Interviewer: The target is Mini-ribonuclease 3 from Peptostreptococcaceae.

Target sequence: MVENIGDLALSQDDVNCINTLALAYIGDCIWEIYVRNYVLAKNKFSKVNKLHLLSTKYVKAKAQADMVKTLKENNIIDENMWDIVLRGRNSATNPPKNANVQEYNYATGFEALIGYLYIKKNYSKLDEIAQFCLK

Starting minibinder: SDEDEDEDEDEDEDDRRAFRKFRAILRRRYRAVRAGRASRSSIVALFANPKNAALFQVGRRYWKRYASAEVFEARYYLIEIALFLRQ

Structure prediction before any mutation:
């Protein structure tokens, strides 16, 4: 009965079954890469501690929450992508004690979208999002 | 109240324990990927299984709060697994 336990044989390679919060974990890692590449490209001769400070401006929850709302307002992401953001927002149930809850939840939604796009190999949309958000 | 500090310590410890379980799972799958023994379907099943949802939820606070060596390792494992899933 091994095939019946977590039997996903019909969906074995269907990455659409991945839990939305797991996508947010992936997106957190991927977005960090985009941010660090951008910051380094813009500040090739800056000291390491300045590069770290500049990066945090784009990875903190408030920044990601603002970015995802702006992406929606400017039609950079479509309704299907926005649905992924909302699913990620709704999956974020344990914010840190001092966190703004809506910011934390929408940041999780942003990361879920980034993770989804990465897994689906939609690099052109990822690049478009990065070009729009990293200014 | 004296009990407030104990509740915070218990919650932090629960978060840390959940994170370490998640990290161990990621390391195991990462090693399978490196060895050429990984199955995309088994990794998708791991991330899709609703029984694991609570683990993801509880461990995320630790993941997001700390910039420690063990969190950095977990992020590295996850990136490599994600690269494998994209194939």

Designer: All structures and binding effects here are computed, not measured.

Interviewer: The first design is R40K+V44L+E70R+R86I. Binder Arg40 and Val44 only graze the target, Glu70 has no steady contact, and Arg86 hydrogen-bonds to the target's Tyr118, Lys121 and Tyr123. What happens?

Designer: Computed binding goes up, and this becomes the template for further mutations. The pose shifts: Ile86 packs against the target's Ile26, Ile30 and Tyr118, Leu44 reaches its Leu10, and binder Phe47 gains its Leu21 and Tyr25. Added hydrophobic packing may explain the gain, though no single mutation can be credited.

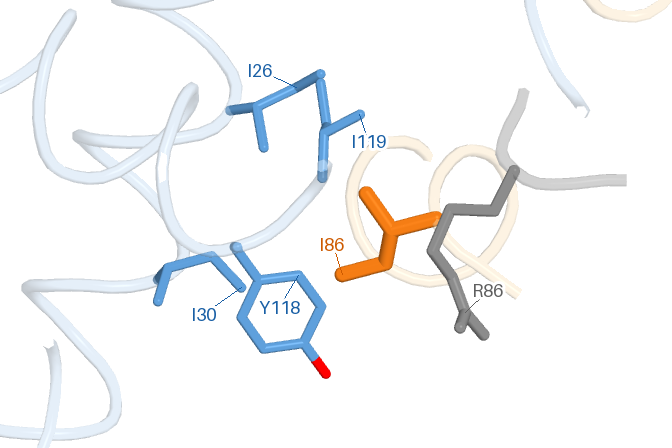
R86I by the target's Ile26, Ile30, Tyr118 and Ile119, with the old side chain gray, the new one orange and target residues blue. Here and below, any dashes link polar atoms that lie close in one sampled model; a bond that most other predictions lack is treated as absent in the text.

Interviewer: What about R37E+F47L+K64E+L85N? Binder Phe47 packs on the target's Asn19, Leu21, Ala22 and Tyr25, while Lys64 forms a salt bridge with its Glu111 and hydrogen-bonds to its Val59 backbone and Gln64. Arg37 and Leu85 make little or no contact.

Designer: It is predicted to bind far worse, with no reliable pose. Glu64 would face a like charge and Leu47 offers less packing surface, so either could be responsible.

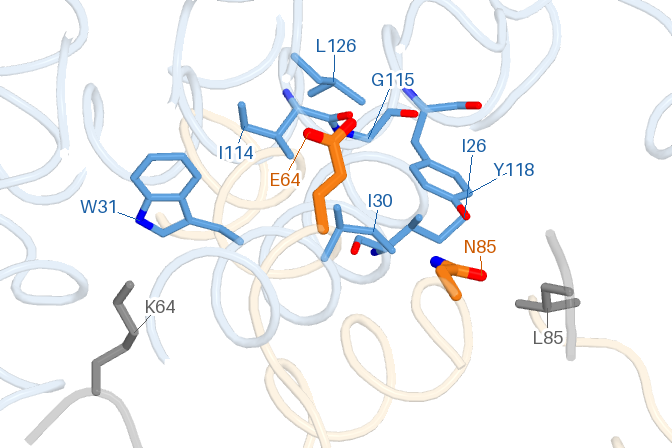
K64E and L85N overlaid on the template's pose, with target residues including Ile26, Ile30 and Tyr118.

Interviewer: In D4N+A38L+R60E+R61M, the first two binder positions lack steady contacts. Arg60 pairs with the target's Glu111 and hydrogen-bonds to its Tyr104 and Thr108. Arg61 bonds to the target backbone at Asn94 and Pro95.

Designer: The set is expected to reduce affinity. Met61 packs on the target's Pro96 and Tyr104 without those backbone bonds, and Glu60 lies close to its Asp28 and Glu111. Repulsion in place of a salt bridge is the likeliest cause.

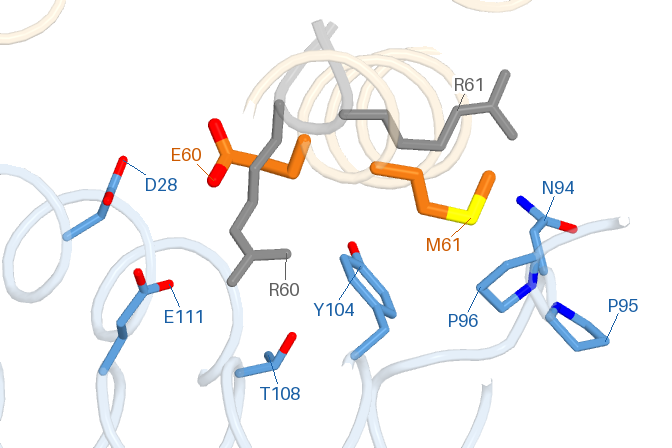
R60E and R61M with the target's Asp28, Pro96, Tyr104 and Glu111.

Interviewer: And E7R+F56M+F72L+L83A? Binder Glu7 brushes the target's Lys97, Phe56 rests on its Tyr25, Phe72 on its Glu32 and Arg36, and Leu83 on its Ile33.

Designer: Computed binding drops sharply, and the binder cannot be placed with confidence. Losing two aromatic rings and shortening a leucine probably strips away too much packing.

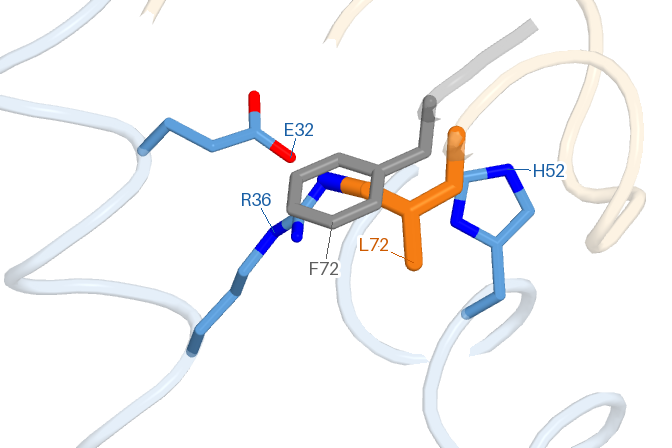
F72L beside the target's Glu32, Arg36 and His52.

Interviewer: W63R changes only binder Trp63, which hydrogen-bonds to the target's Asp28. How does arginine do?

Designer: It is predicted to be very harmful, leaving the pose uncertain. Arginine could in principle pair with aspartate, so the rigid indole ring may matter. Another positive charge near binder Arg60 and Lys64 might also be unfavorable.

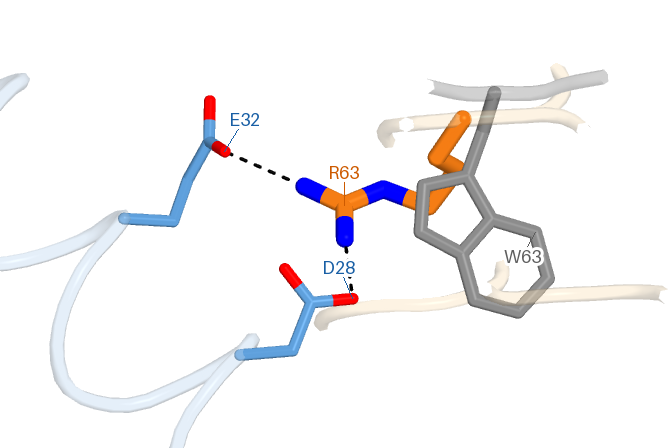
W63R beside the target's Asp28 and Glu32.

Interviewer: Take S41R+R60I. Binder Ser41 skims the target's Asp7, and Arg60 holds its Tyr104, Thr108 and Glu111.

Designer: This design is predicted to bind much worse, and no dependable complex emerges. Isoleucine can form neither the salt bridge nor the side-chain hydrogen bonds. Like the glutamate tried there, it hints that this site needs a positive donor, although Arg41 may contribute.

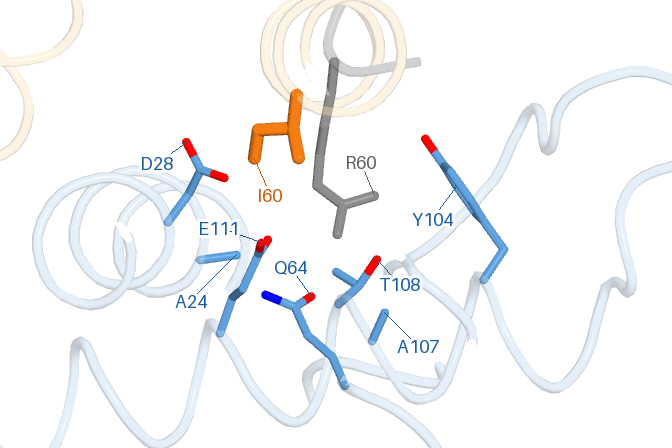
R60I overlaid on the template's pose, near the target's Asp28, Tyr104, Thr108 and Glu111.

Interviewer: What of K40R+A48T+F56Q+K64N? Binder Lys40 and Ala48 touch the target lightly, Phe56 lies against its Tyr25, and Lys64 bonds to its Val59, Gln64 and Glu111.

Designer: A large loss of affinity is expected, with no settled pose. Gln56 gives up aromatic packing, and Asn64 is short and uncharged. Both are plausible causes.

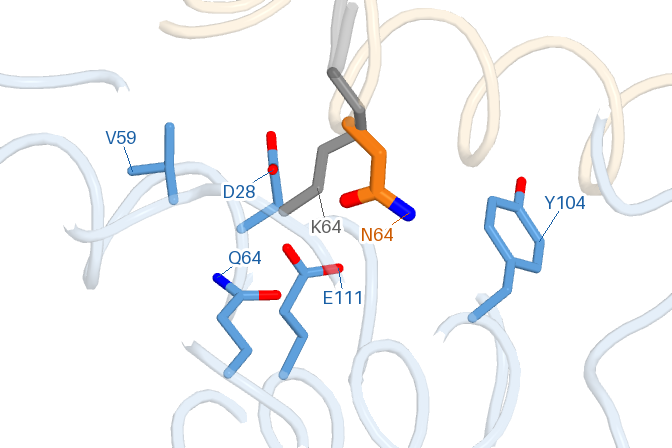
K64N overlaid on the template's pose, near the target's Asp28, Val59, Gln64 and Glu111.

Interviewer: F72H swaps the binder ring that packs against the target's Glu32 and Arg36. What is the effect?

Designer: Computed binding falls steeply, and the placement becomes unreliable. Histidine is smaller and more polar. Together with the earlier design containing Leu72, this suggests the site prefers a broad, nonpolar ring.

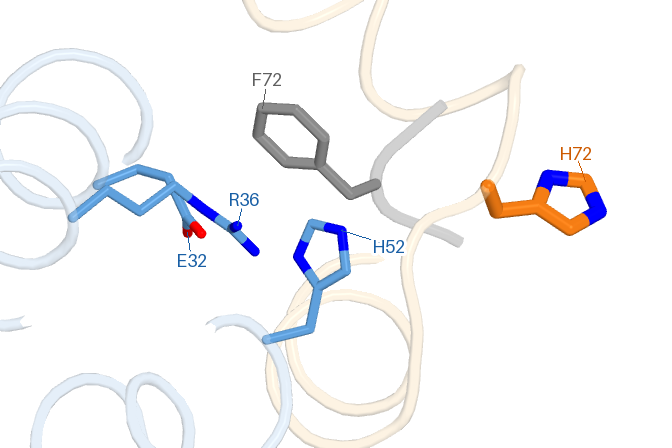
F72H overlaid on the template's pose, beside the target's Glu32, Arg36 and His52.

Interviewer: And S39P, in a binder loop where the serine just reaches the target's Asp7?

Designer: It is predicted to be harmless but no real help, so the template stays. Pro39 makes no lasting contact, and there was probably little to lose.

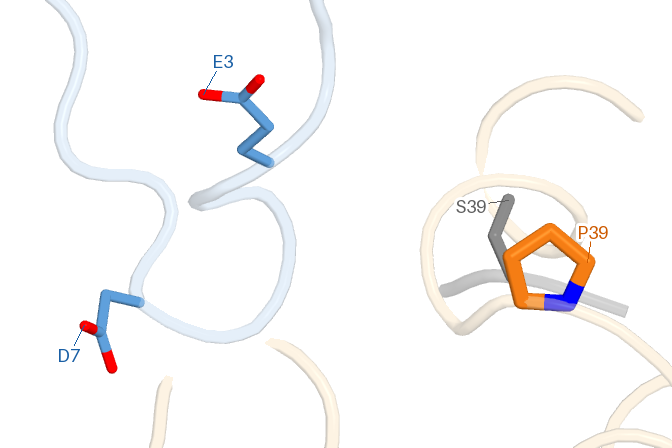
S39P near the target's Glu3 and Asp7.

Interviewer: Next is R61S+R75K. Binder Arg61 bonds to the target backbone at Asn94 and Pro95 and packs on its Pro96 and Tyr104. Arg75 forms salt bridges with the target's Asp28 and Glu32.

Designer: The pair is expected to enhance affinity and becomes the template. Lys75 keeps the salt bridges, while Ser61 touches only the target's Pro96. Binder Gln57 now packs on the target's Asn94, and Ile79 on its Ile33. Arg61's bonds appear dispensable, but the contacts do not clearly explain the gain.

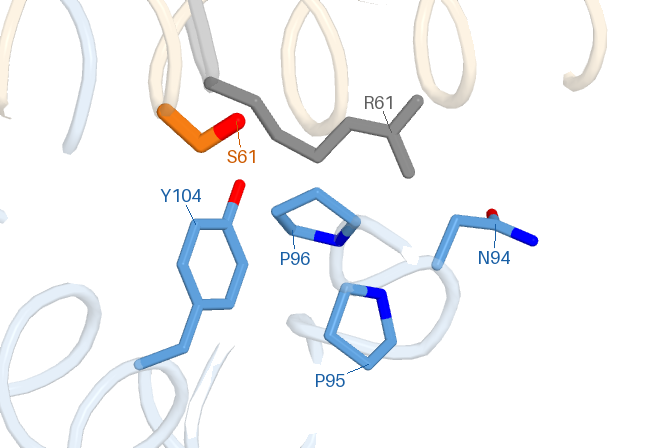
R61S beside the target's Asn94, Pro95, Pro96 and Tyr104.

Interviewer: Consider F47L+F56M+Q57D+F72R. Binder Phe47 and Phe56 both meet the target's Tyr25, and Phe72 its Glu32, Arg36 and His52. Gln57 sits among the target's Leu21, Ala92 and Tyr104, bonding to its backbone at Thr93 and Asn94.

Designer: It is predicted to bind far worse and has no credible pose. Three aromatic rings go at once, and aspartate may be too short to reach glutamine's partners.

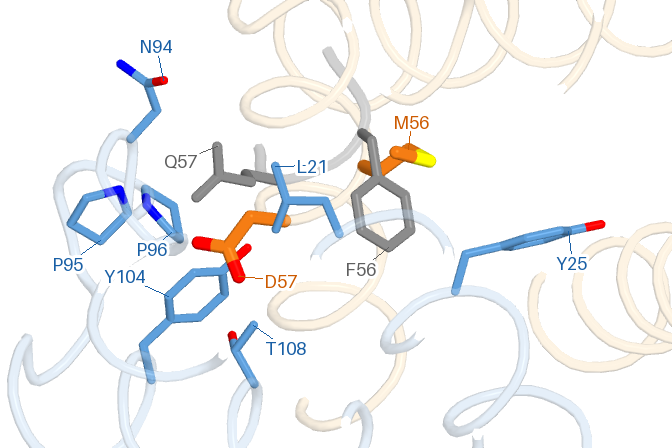
Q57D and F56M overlaid on the template's pose, near the target's Leu21, Tyr25, Asn94 and Tyr104.

Interviewer: How about F47L+Q57R+R60A+I79L? Binder Phe47 covers the target's patch around Ala22, Gln57 holds its Asn94 loop, Arg60 pairs with its Glu111, and Ile79 packs on its Cys29, Glu32 and Ile33.

Designer: Computed binding goes down heavily, with the binder's position unresolved. Alanine cannot replace Arg60's polar bonds, and arginine may crowd the loop, but the effects cannot be separated.

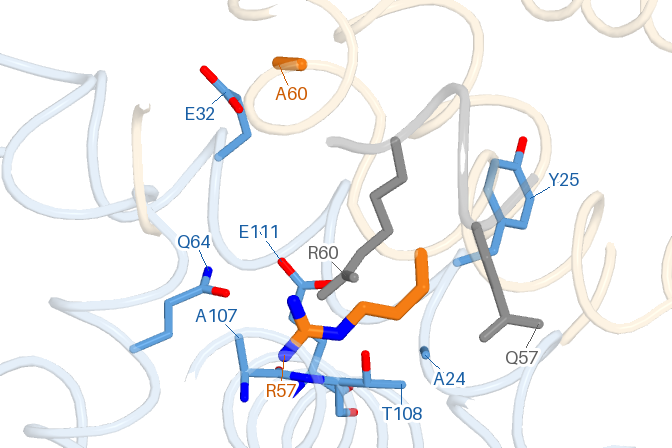
Q57R and R60A overlaid on the template's pose, with target residues including Tyr25, Thr108 and Glu111.

Interviewer: Then F47L+Q57E. Binder Phe47 spans the target's Asn19, Leu21, Ala22 and Tyr25, and Gln57 bonds to its Thr93 and Asn94 backbone.

Designer: Together they are predicted to be very harmful. Leu47 keeps only the target's Ala22 and Tyr25. Glu57's side chain hydrogen-bonds to the target's Asn94 and Tyr104 but lets go of its Ala92 and Thr93. Thinner packing at either position could be the reason.

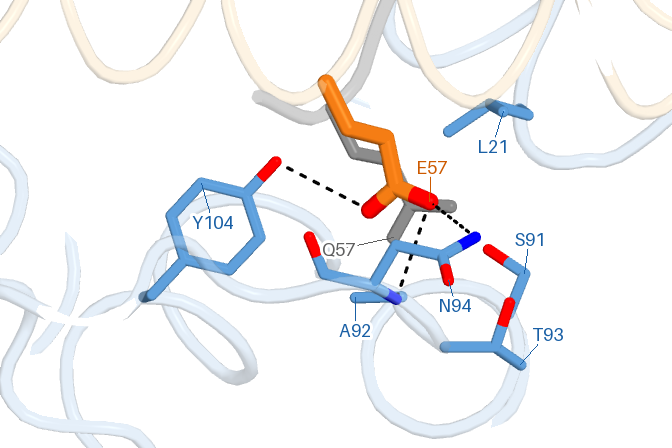
Q57E among the target's Leu21, Ala92, Thr93, Asn94 and Tyr104.

Interviewer: What does F47L+R60L+S68T+F72R do? Binder Phe47 and Phe72 pack around the target's Ala22 and Arg36 respectively, Arg60 pairs with its Glu111, and Ser68 grazes its His52.

Designer: Affinity is expected to fall greatly, and no trustworthy pose appears. Leu60 would put a nonpolar group in an acidic site, and Arg72 a positive charge near the target's Arg36. Both may add to the cost of losing the rings.

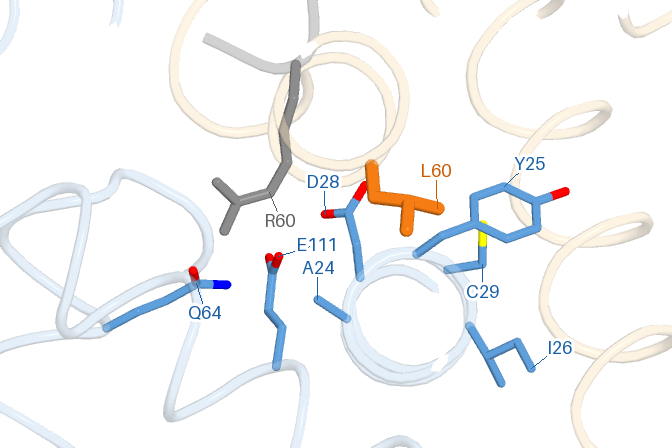
R60L overlaid on the template's pose, near the target's Ala24, Tyr25, Asp28 and Glu111.

Interviewer: And Q57R+F72H+K75R+L85F? Binder Gln57 holds the target's Asn94 loop, Phe72 rests on its Glu32, Arg36 and His52, Lys75 pairs with its Asp28 and Glu32, and Leu85 makes only glancing contact.

Designer: This is predicted to bind much worse, with the arrangement left in doubt. F72H alone was very damaging in the earlier template and may suffice here, so we learn little about the others.

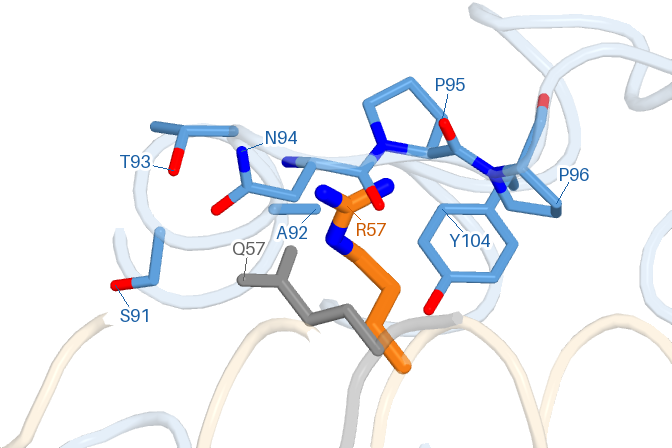
Q57R overlaid on the template's pose, beside the target's Ser91 to Pro96 and Tyr104.

Interviewer: What about Q57E alone? Binder Gln57 packs on the target's Leu21, Ala92, Asn94 and Tyr104 and bonds to its Thr93 and Asn94 backbone.

Designer: It is predicted to be helpful and becomes the template. Glu57 keeps those contacts and adds side-chain hydrogen bonds to the target's Asn94 and Tyr104, while binder Arg60 gains packing on that tyrosine. Glutamate has glutamine's reach, and its carboxylate is a stronger acceptor, which probably suits these donors. The comparison also points to F47L as the cause of the loss in F47L+Q57E.

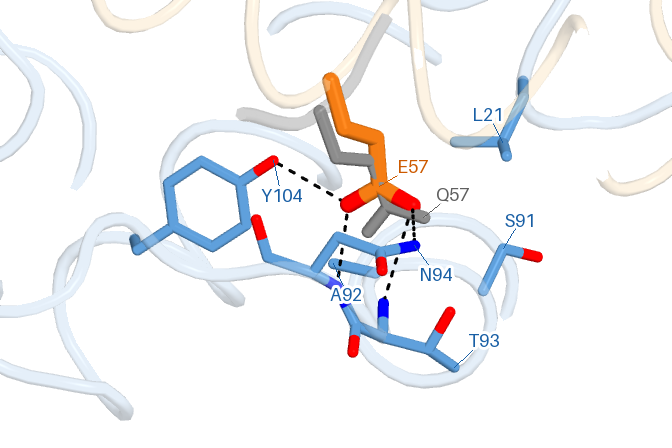
Q57E among the target's Leu21, Ala92, Thr93, Asn94 and Tyr104.

Interviewer: Now F47L+A67D. Binder Phe47 packs on the target's Asn19, Leu21, Ala22 and Tyr25, and Ala67 on its His52.

Designer: Computed binding goes far down, without a convincing pose. Asp67 may fit poorly, but every design carrying Leu47 fares badly, suggesting that leucine cannot cover this patch as the ring does.

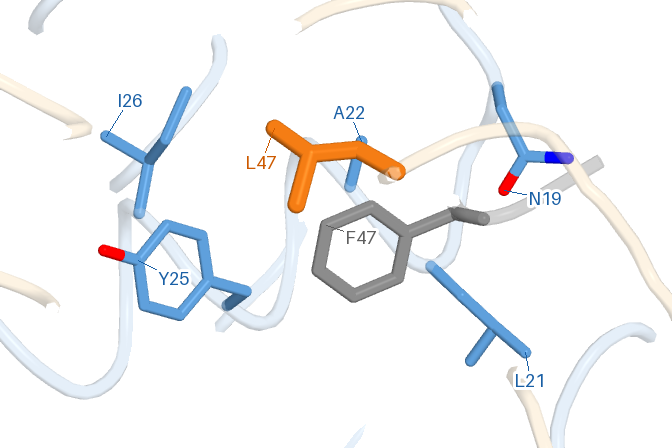
F47L overlaid on the template's pose, near the target's Asn19, Leu21, Ala22 and Tyr25.

Interviewer: Which design is best overall?

Designer: The template carrying R40K+V44L+Q57E+R61S+E70R+R75K+R86I. It is predicted to bind far better than the starting design, with a confidently modelled interface.

Final sequence: SDEDEDEDEDEDEDDRRAFRKFRAILRRRYRAVRAGRASKSSILALFANPKNAALFEVGRSYWKRYASARVFEAKYYLIEIALFLIQ

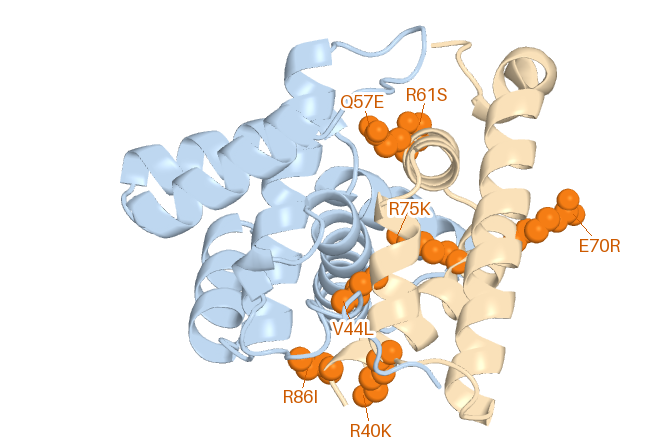
The final complex, with the target pale blue, the binder pale orange and side chains that differ from the start as orange spheres.

Interviewer: So what does this target want from a binder?

Designer: The predictions favor aromatic rings around a charged center. Binder Phe47 covers the target's Leu21, Ala22 and Tyr25, Phe72 lies on its Glu32, Arg36 and His52, and Trp63 bonds to its Asp28. Phe56 also meets the target's Tyr25, though it is never changed alone.

The target's acidic Asp28, Glu32 and Glu111 suit positive side chains at binder positions 60, 64 and 75, and its Asn94 loop and Tyr104 favor glutamate at 57. Binder Ile79, Leu83 and Ile86 supply hydrophobic packing on the target's Cys29, Ile33, Tyr118 and Ile119. Binder position 61 can be small, and 39 tolerates proline.

The predictions argue against leucine at 47, arginine at 63 and histidine at 72. On the weaker evidence of combined mutations, they also discourage replacing Phe56 or removing or reversing the positive charge at 60 or 64.